A nanobody against the Siovirus terminase small subunit

The surface covered on the Siovirus terminase small subunit was a patch of helices, bordered by loops and a short stretch of strand, where hydrophobic side chains mixed with polar ones. All structures and outcomes here came from a computational model, so they are plausible predictions that no experiment has checked.

Target sequence: MAKKPSKMWFYETTLPDTRNEFTNYSLKKKDHKVGDKTYLSLHKIYIDMEDPTEYEFALSVFGDFSVWENLCNLSWFKVHHQQMKKELMLKLKARTIRGMINDLEEGKASYNAQKYLADAGYLEGNDKKRGRPSKEELDGVLKEAARNEADTKDDATRIGLIN

Starting nanobody: QVKLQQSGGGLVQPGGSLRLSCAASESVGSNYIAGWYRQAPGNQRELVATIFITGYAIYADSVKGRFTISRDNAKNTVYLQMNNLEPGDTAVYYCNLRVYIGGPDTEDYWGQGTQVTVSS

Computed backbone of the complex, before any changes:
């Protein structure tokens, strides 16, 4: 058996007698230290690289995208892959929301960004610093909401971003 | 057989800088992951920094913003630039190269260690 199966790469899928120089990663969400060796958390690397396409991640860690692709097709690894994909998408969304809130606090936010944040419940308390919307702004929001109810039903379903 | 020769350590005052070098005795190509580890007396060896095949780097929280791992493949050398050194950085520093030799298979090489001492 000249080739090493991918289970050899992870501390959690090996036994003490079978761990070797190819066992360099951990399936845990943080790096795992045993004696003088550190098993790098693949999950942590994935999240820190912030590459939702996985292409640069796969090249950086494995040198070849097909190696990563083959690992992701293994039934025992799929749950780990799904967990890291979910967490990365949440991390990127949170960054976007924080950026929009920062723009609002600096007076740089567009009306549509302010409306989105308010409708999603992120602006409780912050609306008092801006003051109350004018009648003209309120009328615009009501017209937009009525129009968006008719149009957004189709667009939001088709895009799948705001369920 | 690849051998790793380390250099660049020594005694430095707090706030000072050092650059550690780790030179391979022969070309290992570009298909490798490199790391720096350190071990203070009475402690376990800890990972300081890792540079991956495409140049992506990770750092221990204790050294982020102060240390930079890099490499020069033409010289078969990996570096650790250490800035704003603190007494807590005192340790023996070891380099490690994990060289891919076919598919997922690697060969690991370790340097001999380099003492870094930060004292006032």
């Amino acid at each position: 058996m000249a080739k090493k199966p991918s289970k050899m790469w992870f501390y959690e899928t090996t036994l003490p007698d079978t761990r070797n120089e190819f066992t360099n990663y951990s399936l845990k969400k943080k790096d795992h230290k045993v004696g003088d060796k550190t098993y790098l958390s693949l999950h942590k690397i994935y999240i820190d690289m912030e590459d939702p396409t996985e292409y640069e991640f796969a090249l950086s860690v494995f040198g070849d995208f097909s190696v990563w692709e083959n690992l992701c097709n293994l039934s025992w690894f799929k749950v780990h892959h799904q967990q890291m994909k979910k967490e990365l998408m949440l991390k990127l969304k949170a960054r976007t929301i924080r950026g929009m809130i920062n723009d609002l606090e600096e007076g740089k936010a567009s009306y549509n960004a302010q409306k989105y944040l308010a409708d999603a419940g992120y602006l409780e308390g912050n609306d008092k610093k801006r003051g109350r919307p004018s009648k003209e702004e309120l009328d615009g929001v009501l017209k937009e909401a009525a129009r968006n109810e008719a149009d957004t039903k189709d667009d939001a379903t088709r895009i799948g971003l705001i369920n | 057989q690849v051998k790793l020769q380390q250099s660049g350590g020594g005694l430095v005052q707090p706030g000072g800088s050092l650059r550690l070098s780790c030179a391979a005795s022969e070309s290992v190509g570009s298909n490798y992951i490199a790391g720096w580890y350190r071990q203070a007396p009475g402690n376990q060896r800890e990972l300081v920094a890792t540079i991956f095949i495409t140049g992506y780097a990770i750092y221990a929280d204790s050294v982020k913003g102060r240390f930079t791992i890099s490499r020069d493949n033409a010289k078969n050398t990996v570096y650790l630039q250490m800035n704003n050194l603190e007494p807590g950085d005192t340790a023996v520093y070891y380099c490690n190269l994990r060289v891919y030799i076919g598919g997922p298979d690697t060969e690991d090489y370790w340097g001999q260690g380099t003492q870094v001492t930060v004292s006032s």

Residues are numbered sequentially along each chain, without an antibody numbering scheme. At the start, the binder's CDR2 lay across target I45, D48, M49 and L59 to V61. Its CDR3 reached target W9, N24 and V61, and its framework rested on target D36, T38 and L40. Each step was compared with the incumbent, the best design up to that point.

Step 1. T54A, in CDR2, ranked worse. The threonine had packed against target L59 and S60 and hydrogen-bonded to S60. Alanine has no hydroxyl and less bulk, either of which could explain why the variant was not placed with confidence.

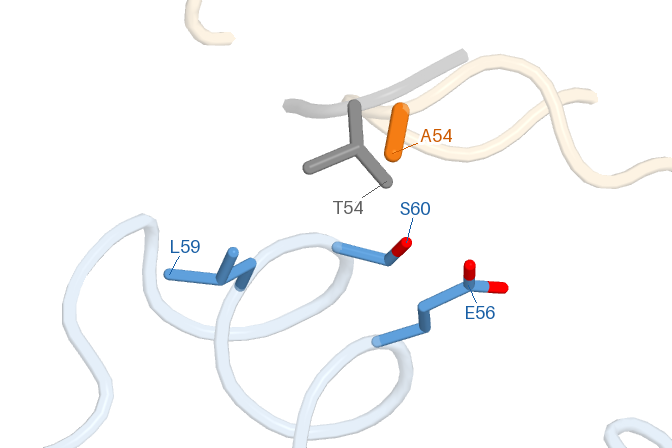
T54A near target E56, L59 and S60, with the old side chain in gray, the new one in orange and target residues in blue. In every panel, a dashed line is a polar contact in that particular model; the discussion ignores those that don't recur across predictions.

Step 2. With I33D in CDR1, computed binding went down. The isoleucine had only grazed target Y25, S60 and V61, yet no reliable pose emerged with aspartate. A charge may have been costly beside this largely nonpolar spot, or the isoleucine may have supported the binder's own loops.

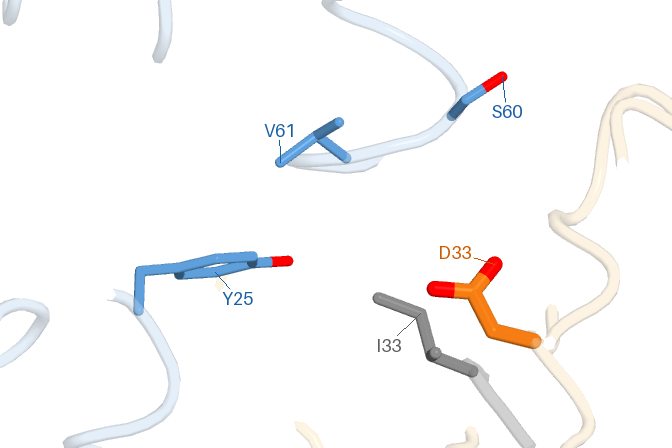
I33D with target Y25, S60 and V61.

Step 3. The CDR2 changes T50G/Y56D/I58Q scored far below the incumbent. Binder T50 and I58 had merely brushed target L40, whereas Y56 had packed on target D48 and M49 and hydrogen-bonded to their backbone. Replacing that ring with an acid next to D48 was a plausible cause, but the pose was uncertain and the three changes could not be separated.

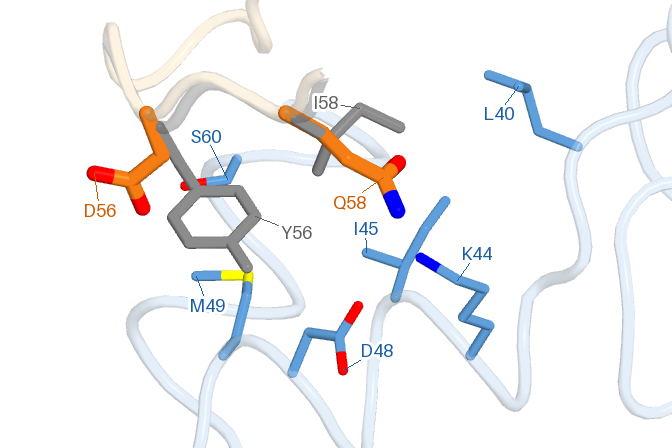
Y56D/I58Q laid onto the earlier pose, near target L40, I45, D48 and M49.

Step 4. The predicted effect of I53S, in CDR2, was strongly positive, and this variant became the incumbent. The isoleucine had packed on target S60, with a hydrogen bond between their backbones, while serine scarcely touched L59. Binder Y100 moved its hydrogen bond from the backbone of target V61 to that of S60. Binder I101 and P104 gained packing on target F22 and F62 respectively, though binder F52 left target I45. The benefit may have come from this resettling of CDR3, since the serine itself did little.

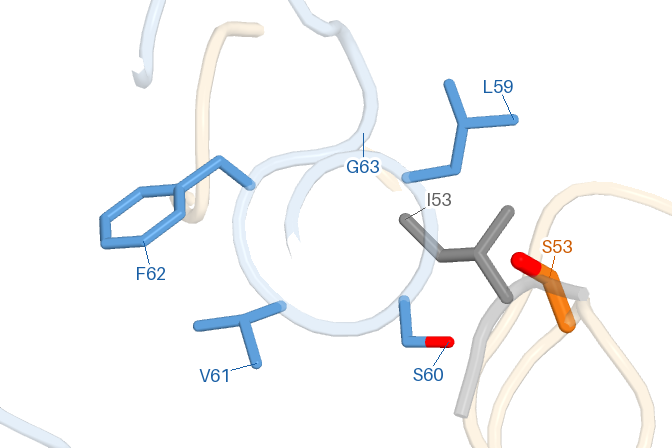
I53S beside target L59, S60, V61 and F62.

Step 5. Y56N made the modelled interaction much weaker. In the incumbent, this CDR2 tyrosine lay against target D48 and M49, and with asparagine the model found no convincing arrangement. A small amide probably could not replace the broad packing face of a ring.

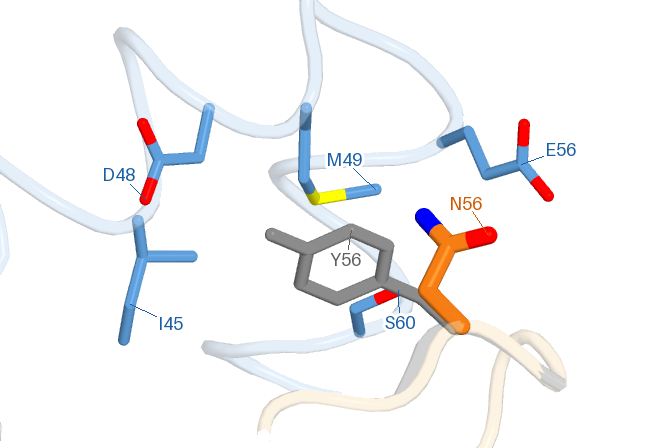
Y56N overlaid on the earlier pose, with target I45, D48 and M49.

Step 6. G103F, in CDR3, ranked better and was carried forward. Glycine had made only glancing contact with target F62, G63 and V67, whereas phenylalanine packed on W9, F62 and V67, apparently covering an underused hydrophobic patch. The pose also shifted. Binder N31 gained a hydrogen bond to the backbone of target L59, and binder F52 returned to target I45. In the framework, R45 lost its hold on target D36, while Q44 moved from target G35 to D36.

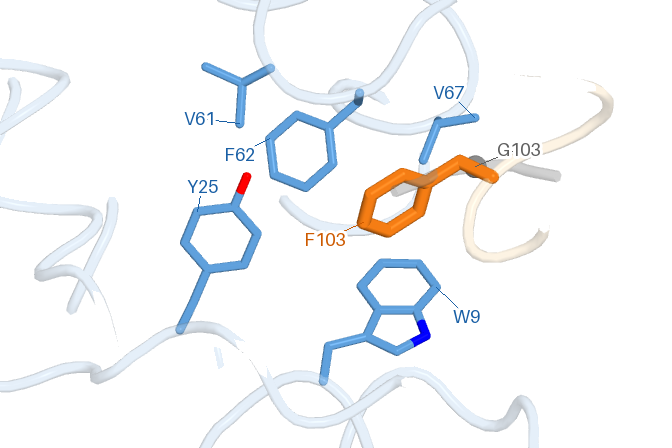
G103F among target W9, F62 and V67.

Step 7. Computed binding fell sharply with F52L. This CDR2 phenylalanine had spanned target I45, M49, S60 and V61, of which leucine kept only S60. Binder Y100 also lost its packing on target V61, and binder S53 replaced N31 in bonding to the backbone of target L59. In this setting, the smaller side chain seemed to leave the hydrophobic surface poorly covered.

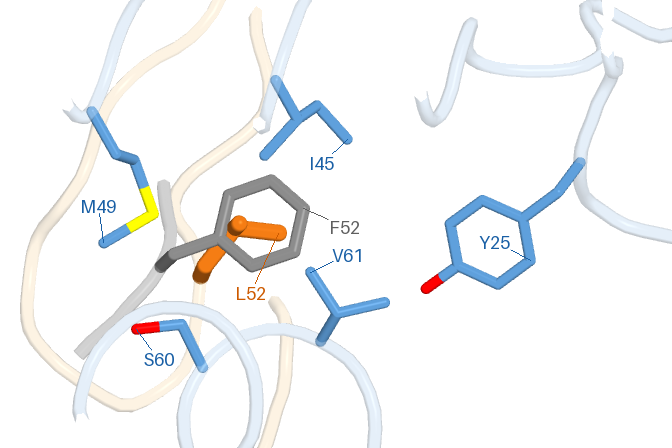
F52L facing target I45, M49, S60 and V61.

Step 8. F52L/S53I/Y56F, all in CDR2, scored above the incumbent and replaced it. This time leucine reached target I45 as well as S60. The restored I53 regained its packing and backbone hydrogen bond with S60. F56 kept the packing on target D48 and M49, without the tyrosine's hydrogen bond to D48 or its contact with I45. Framework R45 gained backbone hydrogen bonds to target K33 and D36. F52L alone had ranked far worse, and serine had earlier outranked isoleucine at 53, so these residues evidently depended on their context. No single change could take the credit.

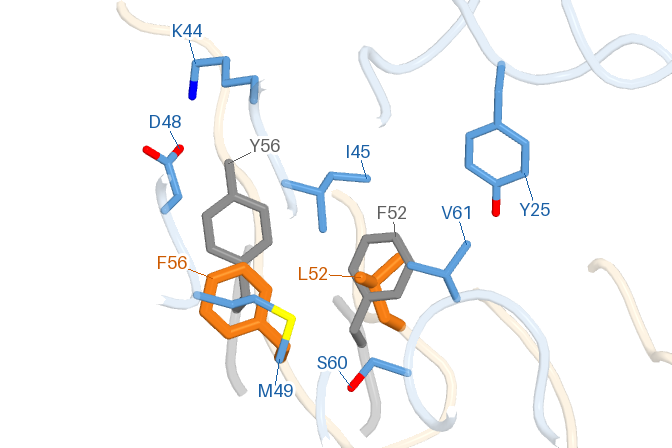
F52L/Y56F with target I45, D48, M49, S60 and V61.

Step 9. For I58T/R98E/D105E, spanning CDR2 and CDR3, the predicted effect was strongly negative. Binder I58 had packed on target I45, R98 had hydrogen-bonded to target N24, and D105 had formed a salt bridge with target K4. The variant adopted a different pose, with T58 on target V79 and H80, E98 paired with target K7, and E105 lacking a steady partner. The new salt bridge apparently did not make up for leaving the earlier arrangement, though which change drove the move was unclear.

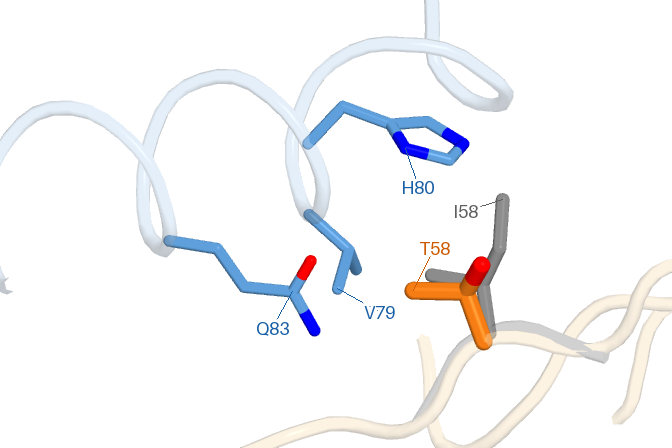
I58T near target V79, H80 and Q83, with the old binder laid onto the new pose.

Step 10. R98Q left computed binding about level, and the incumbent stayed. The CDR3 arginine had packed on and hydrogen-bonded to target N24, while glutamine made no lasting contact. That interaction therefore seemed dispensable, perhaps because water competes well for such polar groups.

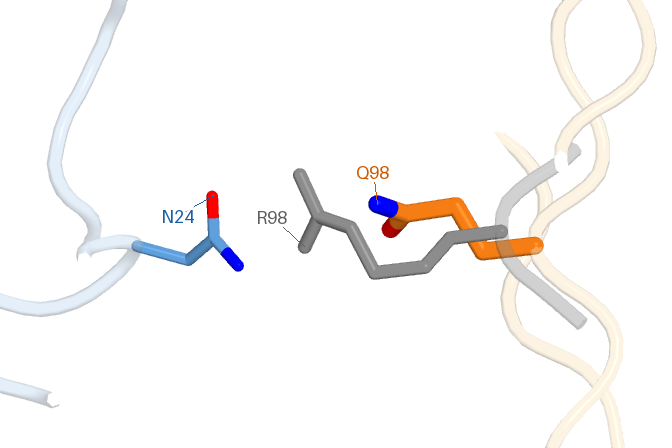
R98Q beside target N24.

Step 11. P104W, in CDR3, ranked far worse. Proline had sat against target K4, W9 and F22, whereas tryptophan touched W9 and V67. Its neighbour F103 lost target W9 and F62, and binder R45 lost its bond to target K33. The bulky ring probably displaced F103, and the loop may also have missed proline's rigidity.

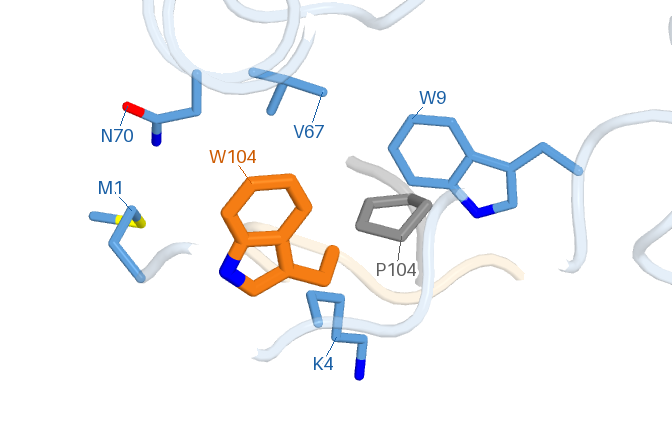
P104W near target K4, W9 and V67, with the old binder superimposed on the new pose.

Step 12. The modelled interaction was essentially unchanged by I58M, which was not kept. Methionine packed on target I45 just as the CDR2 isoleucine had, suggesting that either hydrophobic shape could serve. A new hydrogen bond from binder Y100 to target Y25 brought no evident benefit.

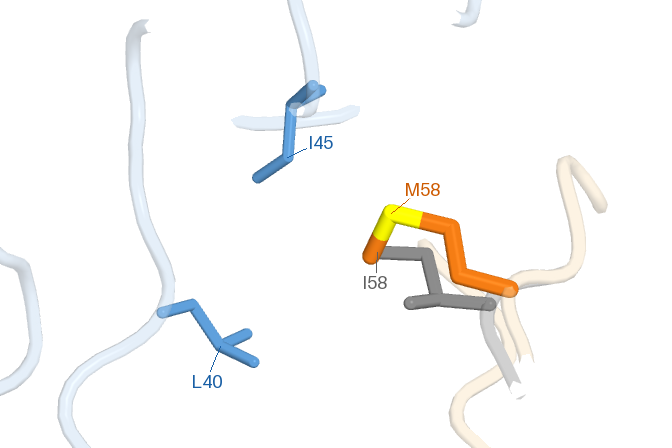
I58M next to target L40 and I45.

Step 13. L52N/R98N/F103D sent computed binding far down. Binder L52 had covered target I45 and S60, and F103 had covered target W9, F62 and V67. The variant had no dependable pose. Because the contact between binder R98 and target N24 had appeared expendable, polar groups at the two hydrophobic sites were the likelier cause, although neither change was tested alone.

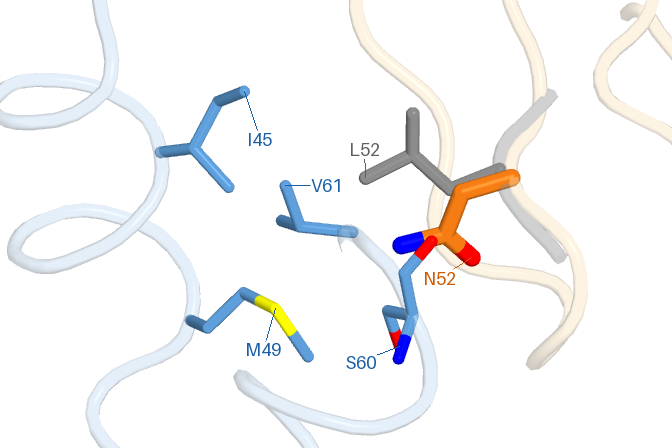
L52N placed on the earlier pose, with target I45, M49, S60 and V61.

Step 14. I53P/T54G/R98E scored well below the incumbent, by a large margin. Binder I53 and T54 had both packed on and hydrogen-bonded to target S60, and R98 had met target N24. Proline lacks a backbone NH and restricts the loop, while glycine removes the threonine's hydroxyl and packing. Either might have unsettled CDR2, but the pose was too uncertain to tell, and the charge reversal at 98 could have contributed.

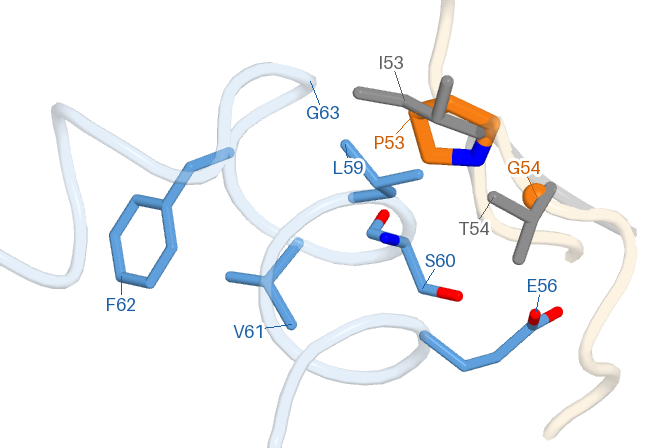
I53P/T54G laid onto the earlier pose, near target L59, S60 and V61.

Step 15. F56Y ranked about the same, leaving the incumbent in place. Phenylalanine had packed on target D48 and M49. Tyrosine kept M49 and hydrogen-bonded to the backbone of D48, while binder I53 gained contact with target G63. Taken with step 5, this suggested that the ring mattered more than its hydroxyl.

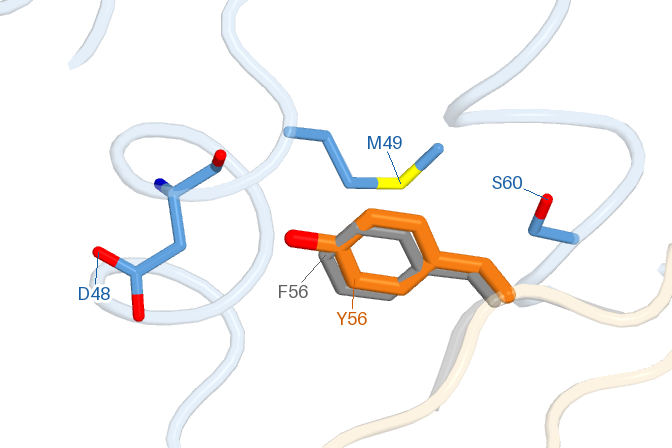
F56Y with target D48, M49 and S60.

The best design overall came from step 8. It carried F52L/Y56F/G103F relative to the start, with position 53 back to isoleucine. It ranked far better than the starting nanobody, and its interface was predicted with confidence.

Final nanobody: QVKLQQSGGGLVQPGGSLRLSCAASESVGSNYIAGWYRQAPGNQRELVATILITGFAIYADSVKGRFTISRDNAKNTVYLQMNNLEPGDTAVYYCNLRVYIGFPDTEDYWGQGTQVTVSS

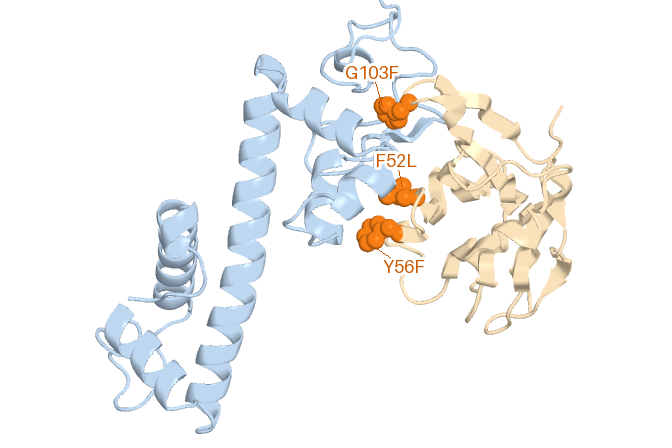
The final complex, with the target in pale blue, the binder in pale orange and side chains that differ from the start as orange spheres.

The predictions favored a binder that covered two hydrophobic areas of this target. On target W9, F62 and V67, they favored phenylalanine at binder position 103, with the compact P104 beside it. Around target I45, D48 and M49, they favored an aromatic ring at 56, isoleucine or methionine at 58, and a hydrophobic residue at 52. Leucine served there in the company of I53 and F56, so those positions are best judged together. Between the two areas, threonine at 54 supplied packing and a hydrogen bond to target S60.

Binder R98 appeared replaceable by glutamine, while the framework contacts and the salt bridge from binder D105 to target K4 were never tested alone. The predictions disfavored aspartate at 33, alanine at 54, asparagine at 56 and tryptophan at 104. Less directly, they argued against polar or charged replacements at 52 and 103.